# A nanobody against the head-tail adaptor protein

The binder, a nanobody, covers a patch of β-strands and adjoining loops on the head-tail adaptor protein from Streptomycetaceae. This surface is rich in aromatic and other hydrophobic side chains.

Target sequence: MALFNDQIEIHRAPLVTDDYGKHRDWDNATVVWSGRGAGVPYRRTEKPDEATRETSVRRATCYLPGDVAVDSADRILFQGRAWSPEGDAWKWKLGSRQYTMLNVRTVTK

Starting binder: QLQLVESGGGLVQAGGSMRLSCAASRNIETLGLGWHRQAPGKQRELVAKILLDITDYADSVKGRFTISRDNTKNTVYLQMNSLKVEDTAVYYCAADDFGNKATYWGQGTQVTVSS

Folding the sequences together gives this model.
Amino acid sequence: MALFNDQIEIHRAPLVTDDYGKHRDWDNATVVWSGRGAGVPYRRTEKPDEATRETSVRRATCYLPGDVAVDSADRILFQGRAWSPEGDAWKWKLGSRQYTMLNVRTVTK
Amino acid sequence: QLQLVESGGGLVQAGGSMRLSCAASRNIETLGLGWHRQAPGKQRELVAKILLDITDYADSVKGRFTISRDNTKNTVYLQMNSLKVEDTAVYYCAADDFGNKATYWGQGTQVTVSS
Repeated sequence: MALFNDQIEIHRAPLVTDDYGKHRDWDNATVVWSGRGAGVPYRRTEKPDEATRETSVRRATCYLPGDVAVDSADRILFQGRAWSPEGDAWKWKLGSRQYTMLNVRTVTK
Repeated sequence: QLQLVESGGGLVQAGGSMRLSCAASRNIETLGLGWHRQAPGKQRELVAKILLDITDYADSVKGRFTISRDNTKNTVYLQMNSLKVEDTAVYYCAADDFGNKATYWGQGTQVTVSS
């Protein structure tokens, strides 16, 4: 299924310092990337239960056109949900085109 | 861990057609898939790639070869038409598993095009 029909945004919160250290200021987050891509549910078919208490956690692989820079603290928004990166992005060339693949999981409280 | 097994190779006359298959040991939907080939005395070269349903081809095979996949059968295919003697090579199936950051290769299948 090659449906690049998901509207995807990547939001980045600035890193700020206060008396207790550094933290991300989500009130001042900006959209650092926006475009059409694909969010494909990820399923591990022969895994042990690595997410035993993660029944509310969803995982996906994002396929982003281009050489997209993603920070581990970014939030990826698509399919009506906010997602966090899970591991480093993989850059994959297809002729003169490049894609960025990124595994993500839902942001839960 | 992913196992890839190619089949469908053999001897064919120039101008003929052949279809290669690559059976994967698990679901291929999220994989970057491709076919490579290595002729005697040459380096392995990319022939075709497919990501989801987006395809790309080496210039030497455009218009003659078609990569496709069937996710329900966990199989990727290479349809080769208008074969030339210079297409003679061992053809390898390859898969990039982005979740595991690993590339997997099949053992290869020989294609021999006789004039």

Numbering runs sequentially along each chain, not by an antibody scheme. The target's strands present Tyr63, Trp90, Trp92, Leu94, Tyr99 and Met101, and its N-terminal loop adds Phe4. The binder meets them with its three variable loops, CDR1 to CDR3.

Every outcome here is a prediction drawn from a computed structure, not a measurement. Each variant is built on and compared with the parent sequence, the best design so far.

## CDR2 and the aromatic patch

Mutating Ile54 to Leu in CDR2 gives a variant that outperforms the starting binder in silico. Isoleucine rests against the target's Leu94, while leucine also reaches Phe4 and Tyr99. Moving the branch point away from the backbone may ease the fit. Leu54 is carried forward.

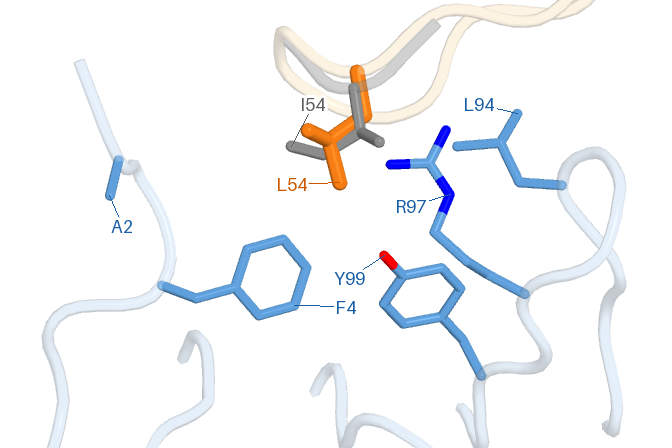
Ile54 to Leu, with the old side chain gray, the new one orange, and target residues including Phe4, Leu94 and Tyr99 blue. Dashes in these pictures mark polar contacts in a single prediction; the description keeps to bonds found in a majority of the models.

Leu54 to Tyr ranks about level with the parent sequence. The ring keeps the target's Phe4 and Leu94 but gives up Tyr99, suggesting that this contact is dispensable. Leucine stays.

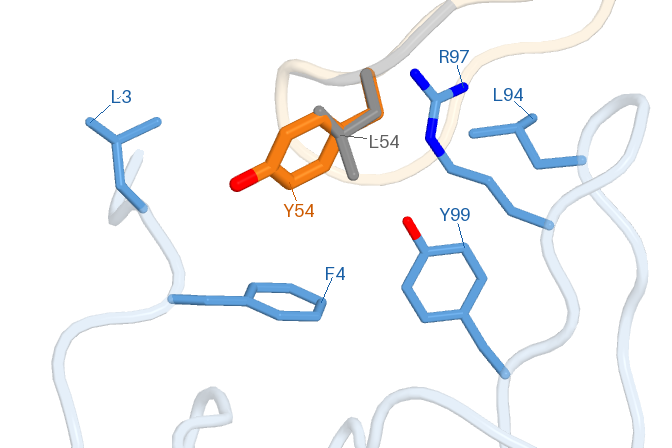
Leu54 to Tyr, with target Phe4, Leu94 and Tyr99.

Combining Gly32 to Tyr, Leu51 to Trp, Asp53 to Val and Lys101 to Tyr, across all three loops, underperforms badly in silico and is discarded. The variant cannot be placed reliably, so its contacts are unknown. In the parent sequence, Leu51 nestles among the target's Tyr63, Trp92, Tyr99 and Met101. Tryptophan may not fit there, but no single mutation can be blamed.

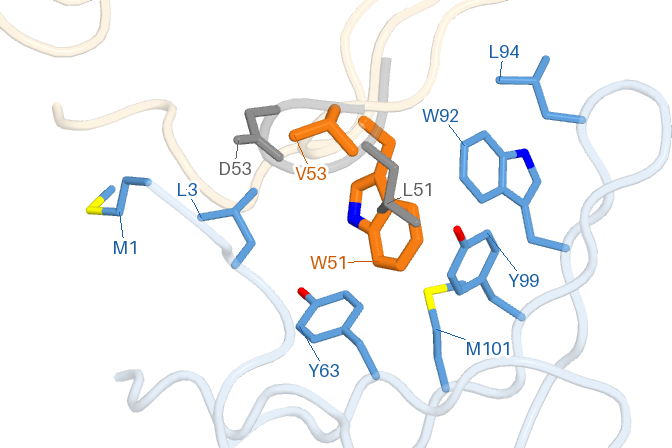
Leu51 to Trp and Asp53 to Val, with target Leu3, Tyr63 and Trp92.

Leu51 to Lys, together with Asp97 to Ser, Phe98 to Arg and Lys101 to Asp in CDR3, ranks far lower. No dependable binding geometry emerges. The original Phe98 lies against the target's Tyr63, Trp90, Trp92 and Met101, sharing much of Leu51's patch. Burying charges in place of both is plausibly costly, since charged groups must shed their water.

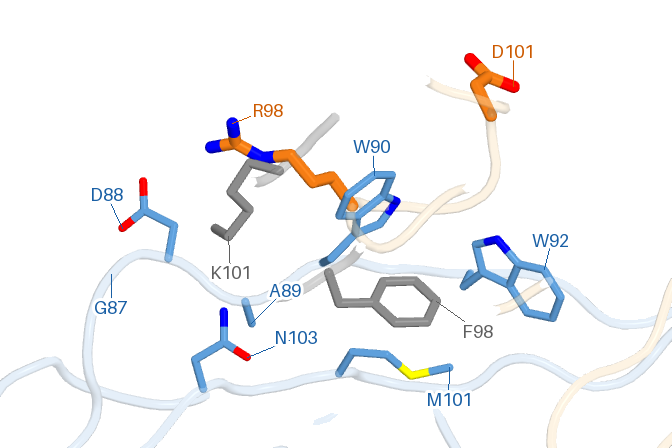
Phe98 to Arg and Lys101 to Asp, laid onto the earlier pose, with target Asp88, Trp90 and Trp92.

Leu54 to Phe leaves the ranking essentially unchanged and is not kept. The side chain trades the target's Phe4 and Leu94 for Met1 and Arg97, retaining Tyr99. Elsewhere, binder Glu29 loses a salt bridge to target Arg43. Position 54 seems to accommodate several hydrophobic arrangements.

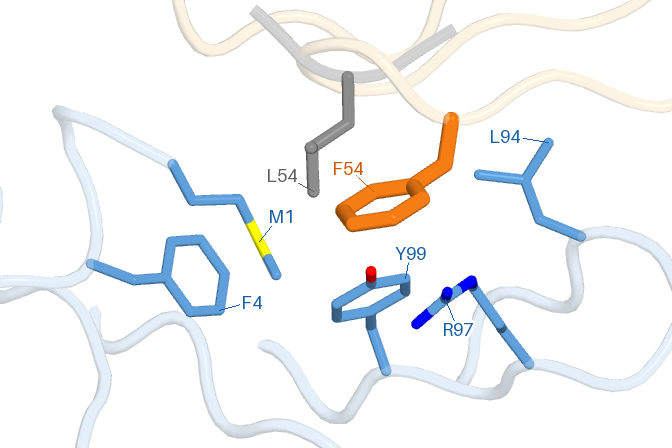
Leu54 to Phe, with target Met1, Arg97 and Tyr99.

Farther along CDR2, Asp56 to Tyr ties with the parent sequence. Both residues lean on the target's Leu94 and Gly95, but only aspartate hydrogen-bonds to the Gly95 backbone. That bond may be worth little, or the ring may compensate for it. Asp56 remains.

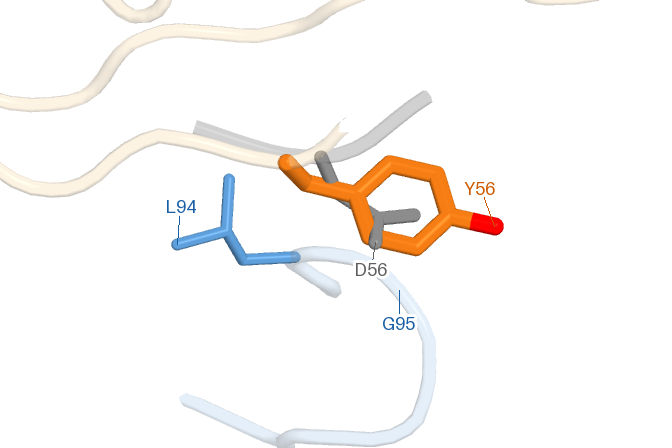
Asp56 to Tyr, with target Leu94 and Gly95.

A variant carrying Leu51 to Phe, Leu54 to Arg, Lys101 to Met and Thr103 to Ser ranks far lower. Its modeled complex is too uncertain to read. Both leucines occupy hydrophobic surroundings in the parent sequence, so a rigid ring at 51 or a charge at 54 could be responsible.

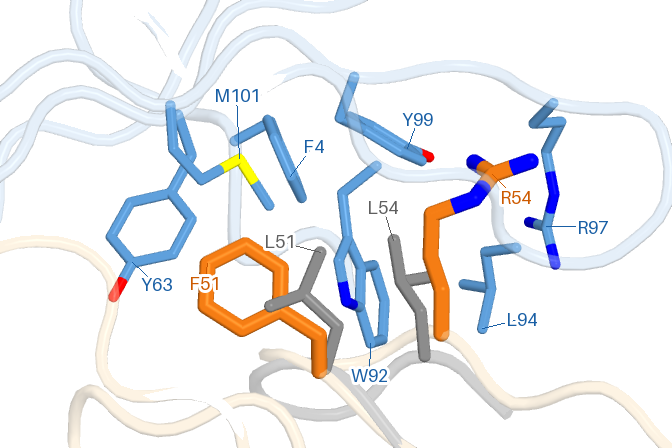
Leu54 to Arg and Leu51 to Phe, laid onto the earlier pose, with target Phe4, Tyr63 and Leu94.

On its own, Asp53 to Arg in CDR2 underperforms by a wide margin in silico. Aspartate sits against the target's Leu3, whereas the arginine variant finds no trustworthy placement. A long, positive side chain may be unwelcome here, though the modest original contact does not explain so large a drop.

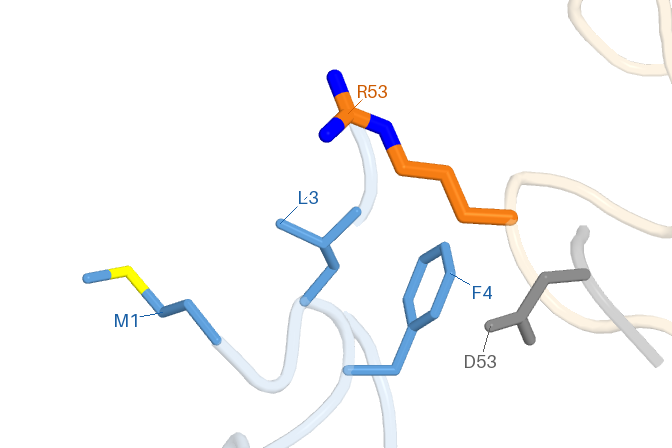
Asp53 to Arg, with target Met1, Leu3 and Phe4.

Leu51 to Tyr, Leu54 to Met, Asp96 to Val and Gly99 to Thr together rank far lower. Again the binder's position is unresolved. Valine cannot make the side-chain hydrogen bond that Asp96 offers the target's Trp92, and tyrosine may crowd the space around binder position 51. The parent sequence still carries only Ile54 to Leu.

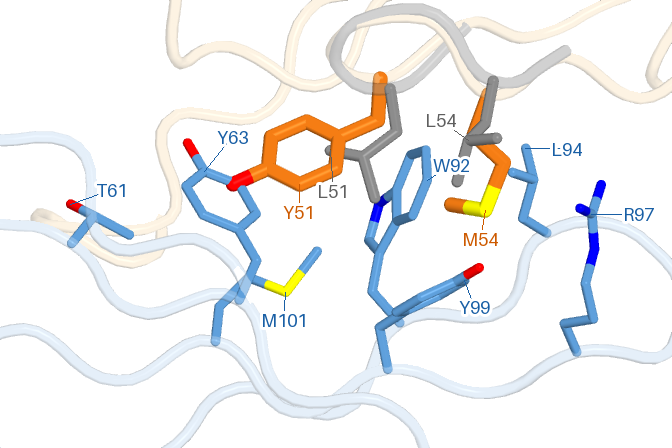
Leu51 to Tyr and Leu54 to Met, laid onto the earlier pose, with target Tyr63, Trp92 and Leu94.

## CDR1, CDR3 and the surface around target Tyr42

With Thr30 to Arg, Asp56 to Asn, Phe98 to Val and Thr103 to Gly, the binder underperforms in silico. In CDR1, Arg30 gains hydrogen bonds to the backbone of target Val40 and Pro41, plus a salt bridge to Glu46. However, Val98 touches the target's Leu102 instead of the aromatic patch, and Asn56 loses the bond to target Gly95. The lost ring may outweigh the new polar contacts, although this variant does not isolate it.

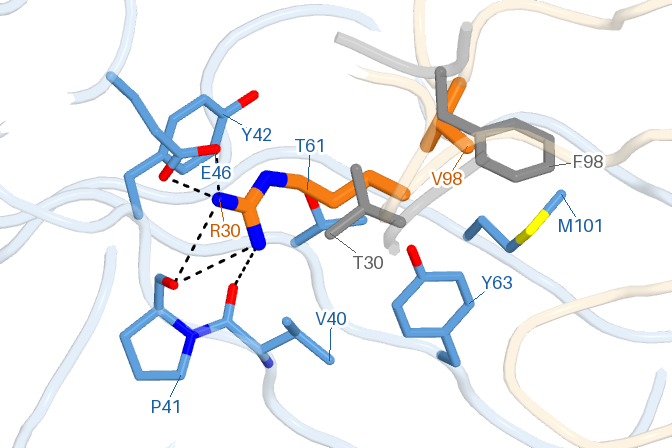
Phe98 to Val and Thr30 to Arg, with target Val40, Glu46, Tyr63 and Met101.

Gly99 to Ala in CDR3 ranks far higher and enters the parent sequence. Glycine only grazes the target's Tyr42 and Asn103; alanine settles against Tyr42 and forms a backbone hydrogen bond to Asn103. Its methyl group probably both adds packing and restrains a flexible loop. The gain comes despite the loss of binder Glu29's salt bridge and of the contacts from Leu52 and Leu54 to target Tyr63 and Tyr99, respectively.

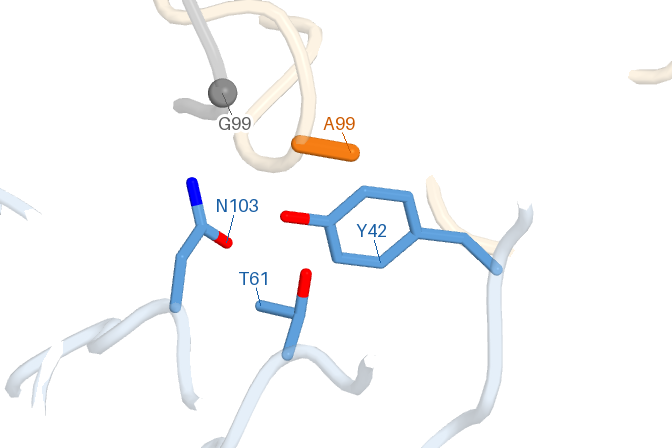
Gly99 to Ala, with target Tyr42, Thr61 and Asn103.

## The rim of the interface

Thr55 to Val in CDR2 makes no appreciable difference to the ranking. Threonine skims the target's Leu94 and Arg97, while the similarly shaped valine bonds to Arg97 through its backbone, an interaction that needs no particular side chain. Thr55 stays.

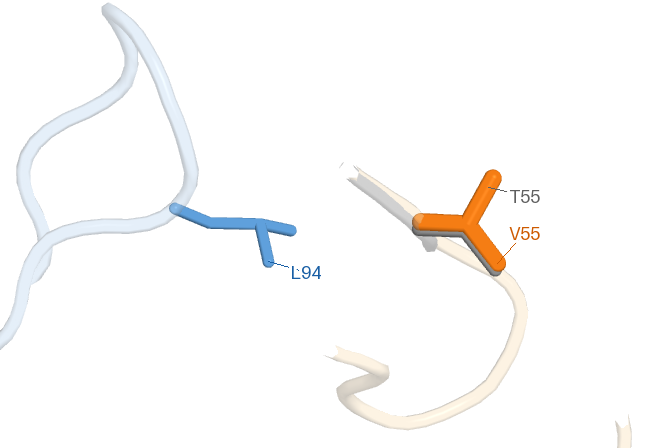
Thr55 to Val, with target Leu94.

Lys101 to Met, this time alone, ranks alongside the parent sequence. A hydrogen bond to the backbone of target Asp88 gives way to hydrophobic contact with Trp90, apparently an even exchange. Lysine is retained.

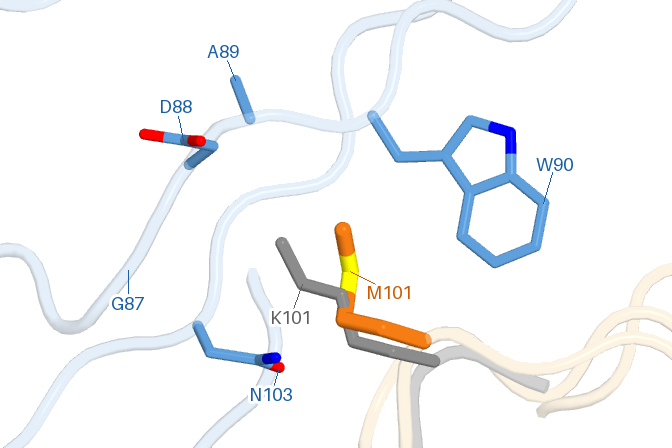
Lys101 to Met, with target Asp88 and Trp90.

The combination of Asp53 to Glu, Ala99 to Gly, Asn100 to Ser and Lys101 to Gly underperforms heavily in silico. CDR3 loses its packing against target Tyr42 and the hydrogen bonds from positions 99 and 101 to target Asn103 and Asp88. Undoing the alanine mutation likely accounts for much of the drop, and a second glycine may loosen the loop further.

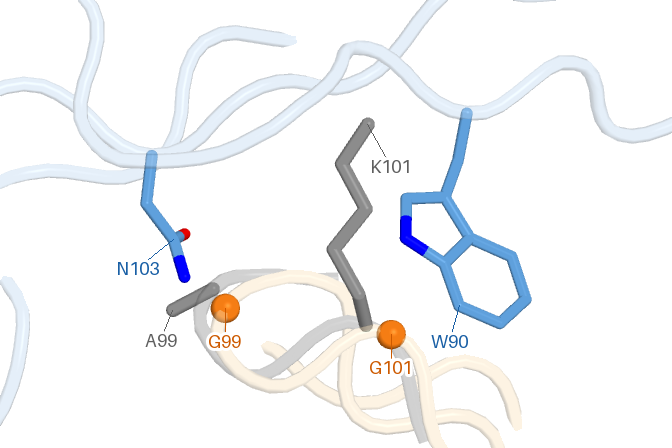
Ala99 to Gly and Lys101 to Gly, with the old binder laid onto the new pose beside target Trp90 and Asn103.

Asn100 to Glu in CDR3 ranks about the same and is not adopted. Asparagine has no lasting partner, and glutamate lands near the target's Glu46. Like charges repel, but water may screen them here.

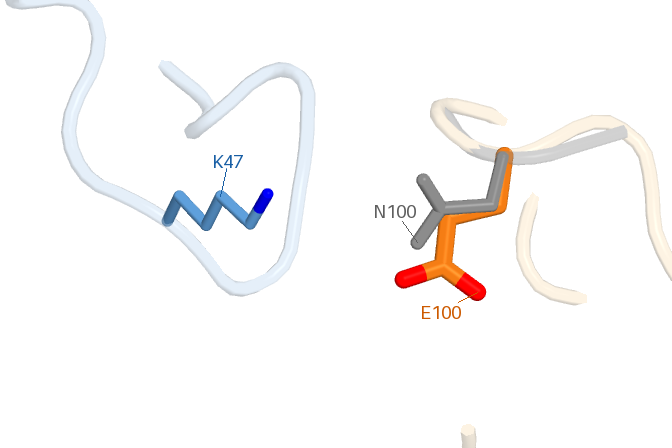
Asn100 to Glu, with target Lys47.

With Asp53 to Ser, the ranking holds steady. Aspartate now touches the target's Met1, and serine makes no persistent contact, so neither that contact nor the negative charge appears essential. The parent sequence keeps Asp53.

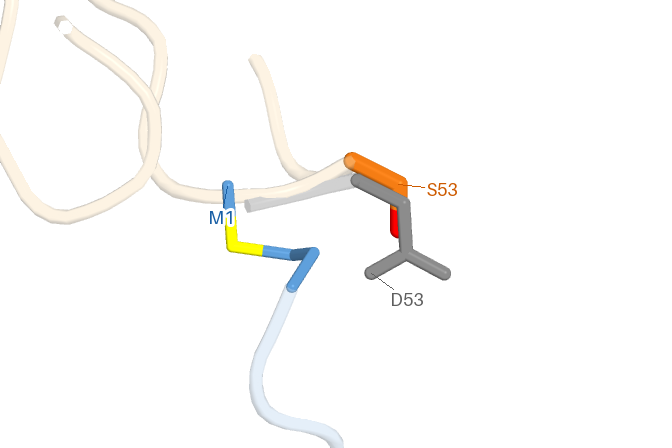
Asp53 to Ser, with target Met1.

Leu31 to Met, Leu52 to Met, Asn100 to Leu and Thr103 to Ser jointly outperform the parent sequence in silico, and all are carried forward. Met52 keeps the target's Leu3 and Phe4 while adding Tyr63, and Leu100 comes to rest against target Glu46. Met31 has no stable target contact, and Ser103, like threonine, only brushes target Trp90. The added packing is a plausible cause, but the credit belongs to the set.

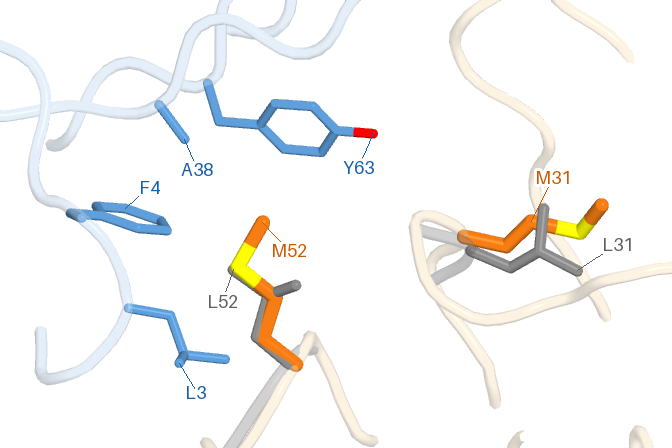
Leu52 to Met and Leu31 to Met, with target Leu3, Phe4 and Tyr63.

Thr30 to Val in CDR1 ranks on a par with this new parent sequence. The backbone hydrogen bond to target Tyr63 survives, and an added contact with Val40 brings no evident benefit. Threonine stays.

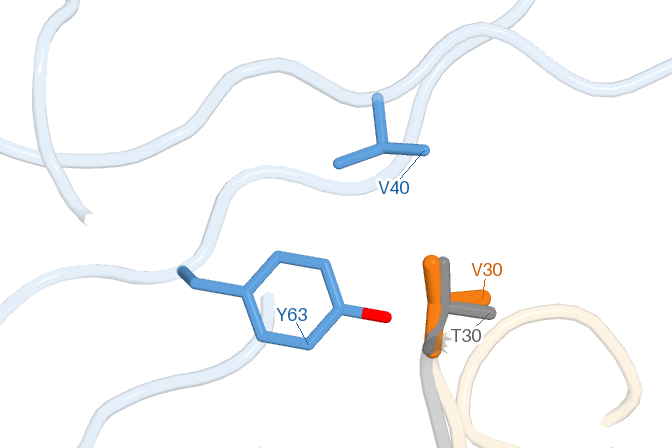
Thr30 to Val, with target Val40 and Tyr63.

Asp53 to Leu ranks neither clearly higher nor lower and is left out. Leucine lies against the target's Leu3, which aspartate scarcely reaches here. Packing against this possibly mobile chain end seems to offer little.

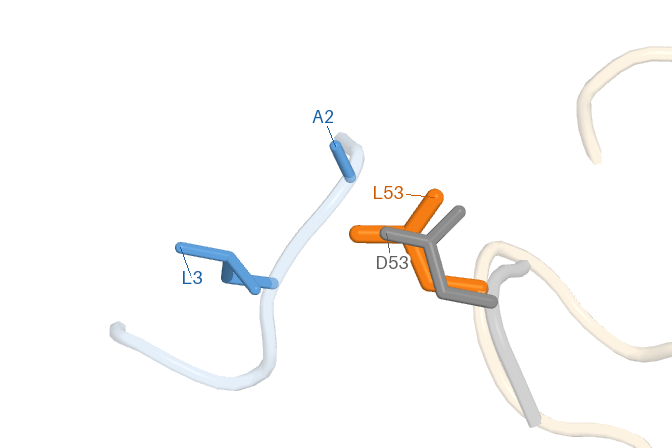
Asp53 to Leu, with target Ala2 and Leu3.

## The whole interface

The best design combines Leu31 to Met, Leu52 to Met, Ile54 to Leu, Gly99 to Ala, Asn100 to Leu and Thr103 to Ser. It ranks far higher than the starting binder, and its interface is predicted with confidence.

Final binder: QLQLVESGGGLVQAGGSMRLSCAASRNIETMGLGWHRQAPGKQRELVAKILMDLTDYADSVKGRFTISRDNTKNTVYLQMNSLKVEDTAVYYCAADDFALKASYWGQGTQVTVSS

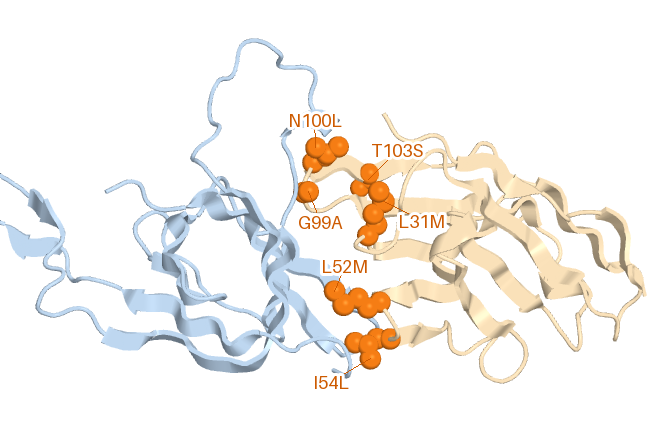
The final complex, with the target pale blue, the binder pale orange and side chains that differ from the start as orange spheres.

The predictions favor a binder that covers the target's aromatic patch with leucine at 51 and phenylalanine at 98. Every variant replacing either ranks lower, though always with other mutations present. Around them, binder Thr30, Lys49 and Asp96 supply hydrogen bonds. The clearest single preference is alanine over glycine at 99, facing target Tyr42 and Asn103. Binder position 54 suits leucine or an aromatic ring about equally, while Met52 and Leu100 are favored as part of a group.

Binder positions 30, 55, 56 and 101 tolerate the single mutations tried, without gain. The predictions argue against arginine at 53 and, less directly, against larger or charged residues at 51, loss of the ring at 98 and added glycines in CDR3.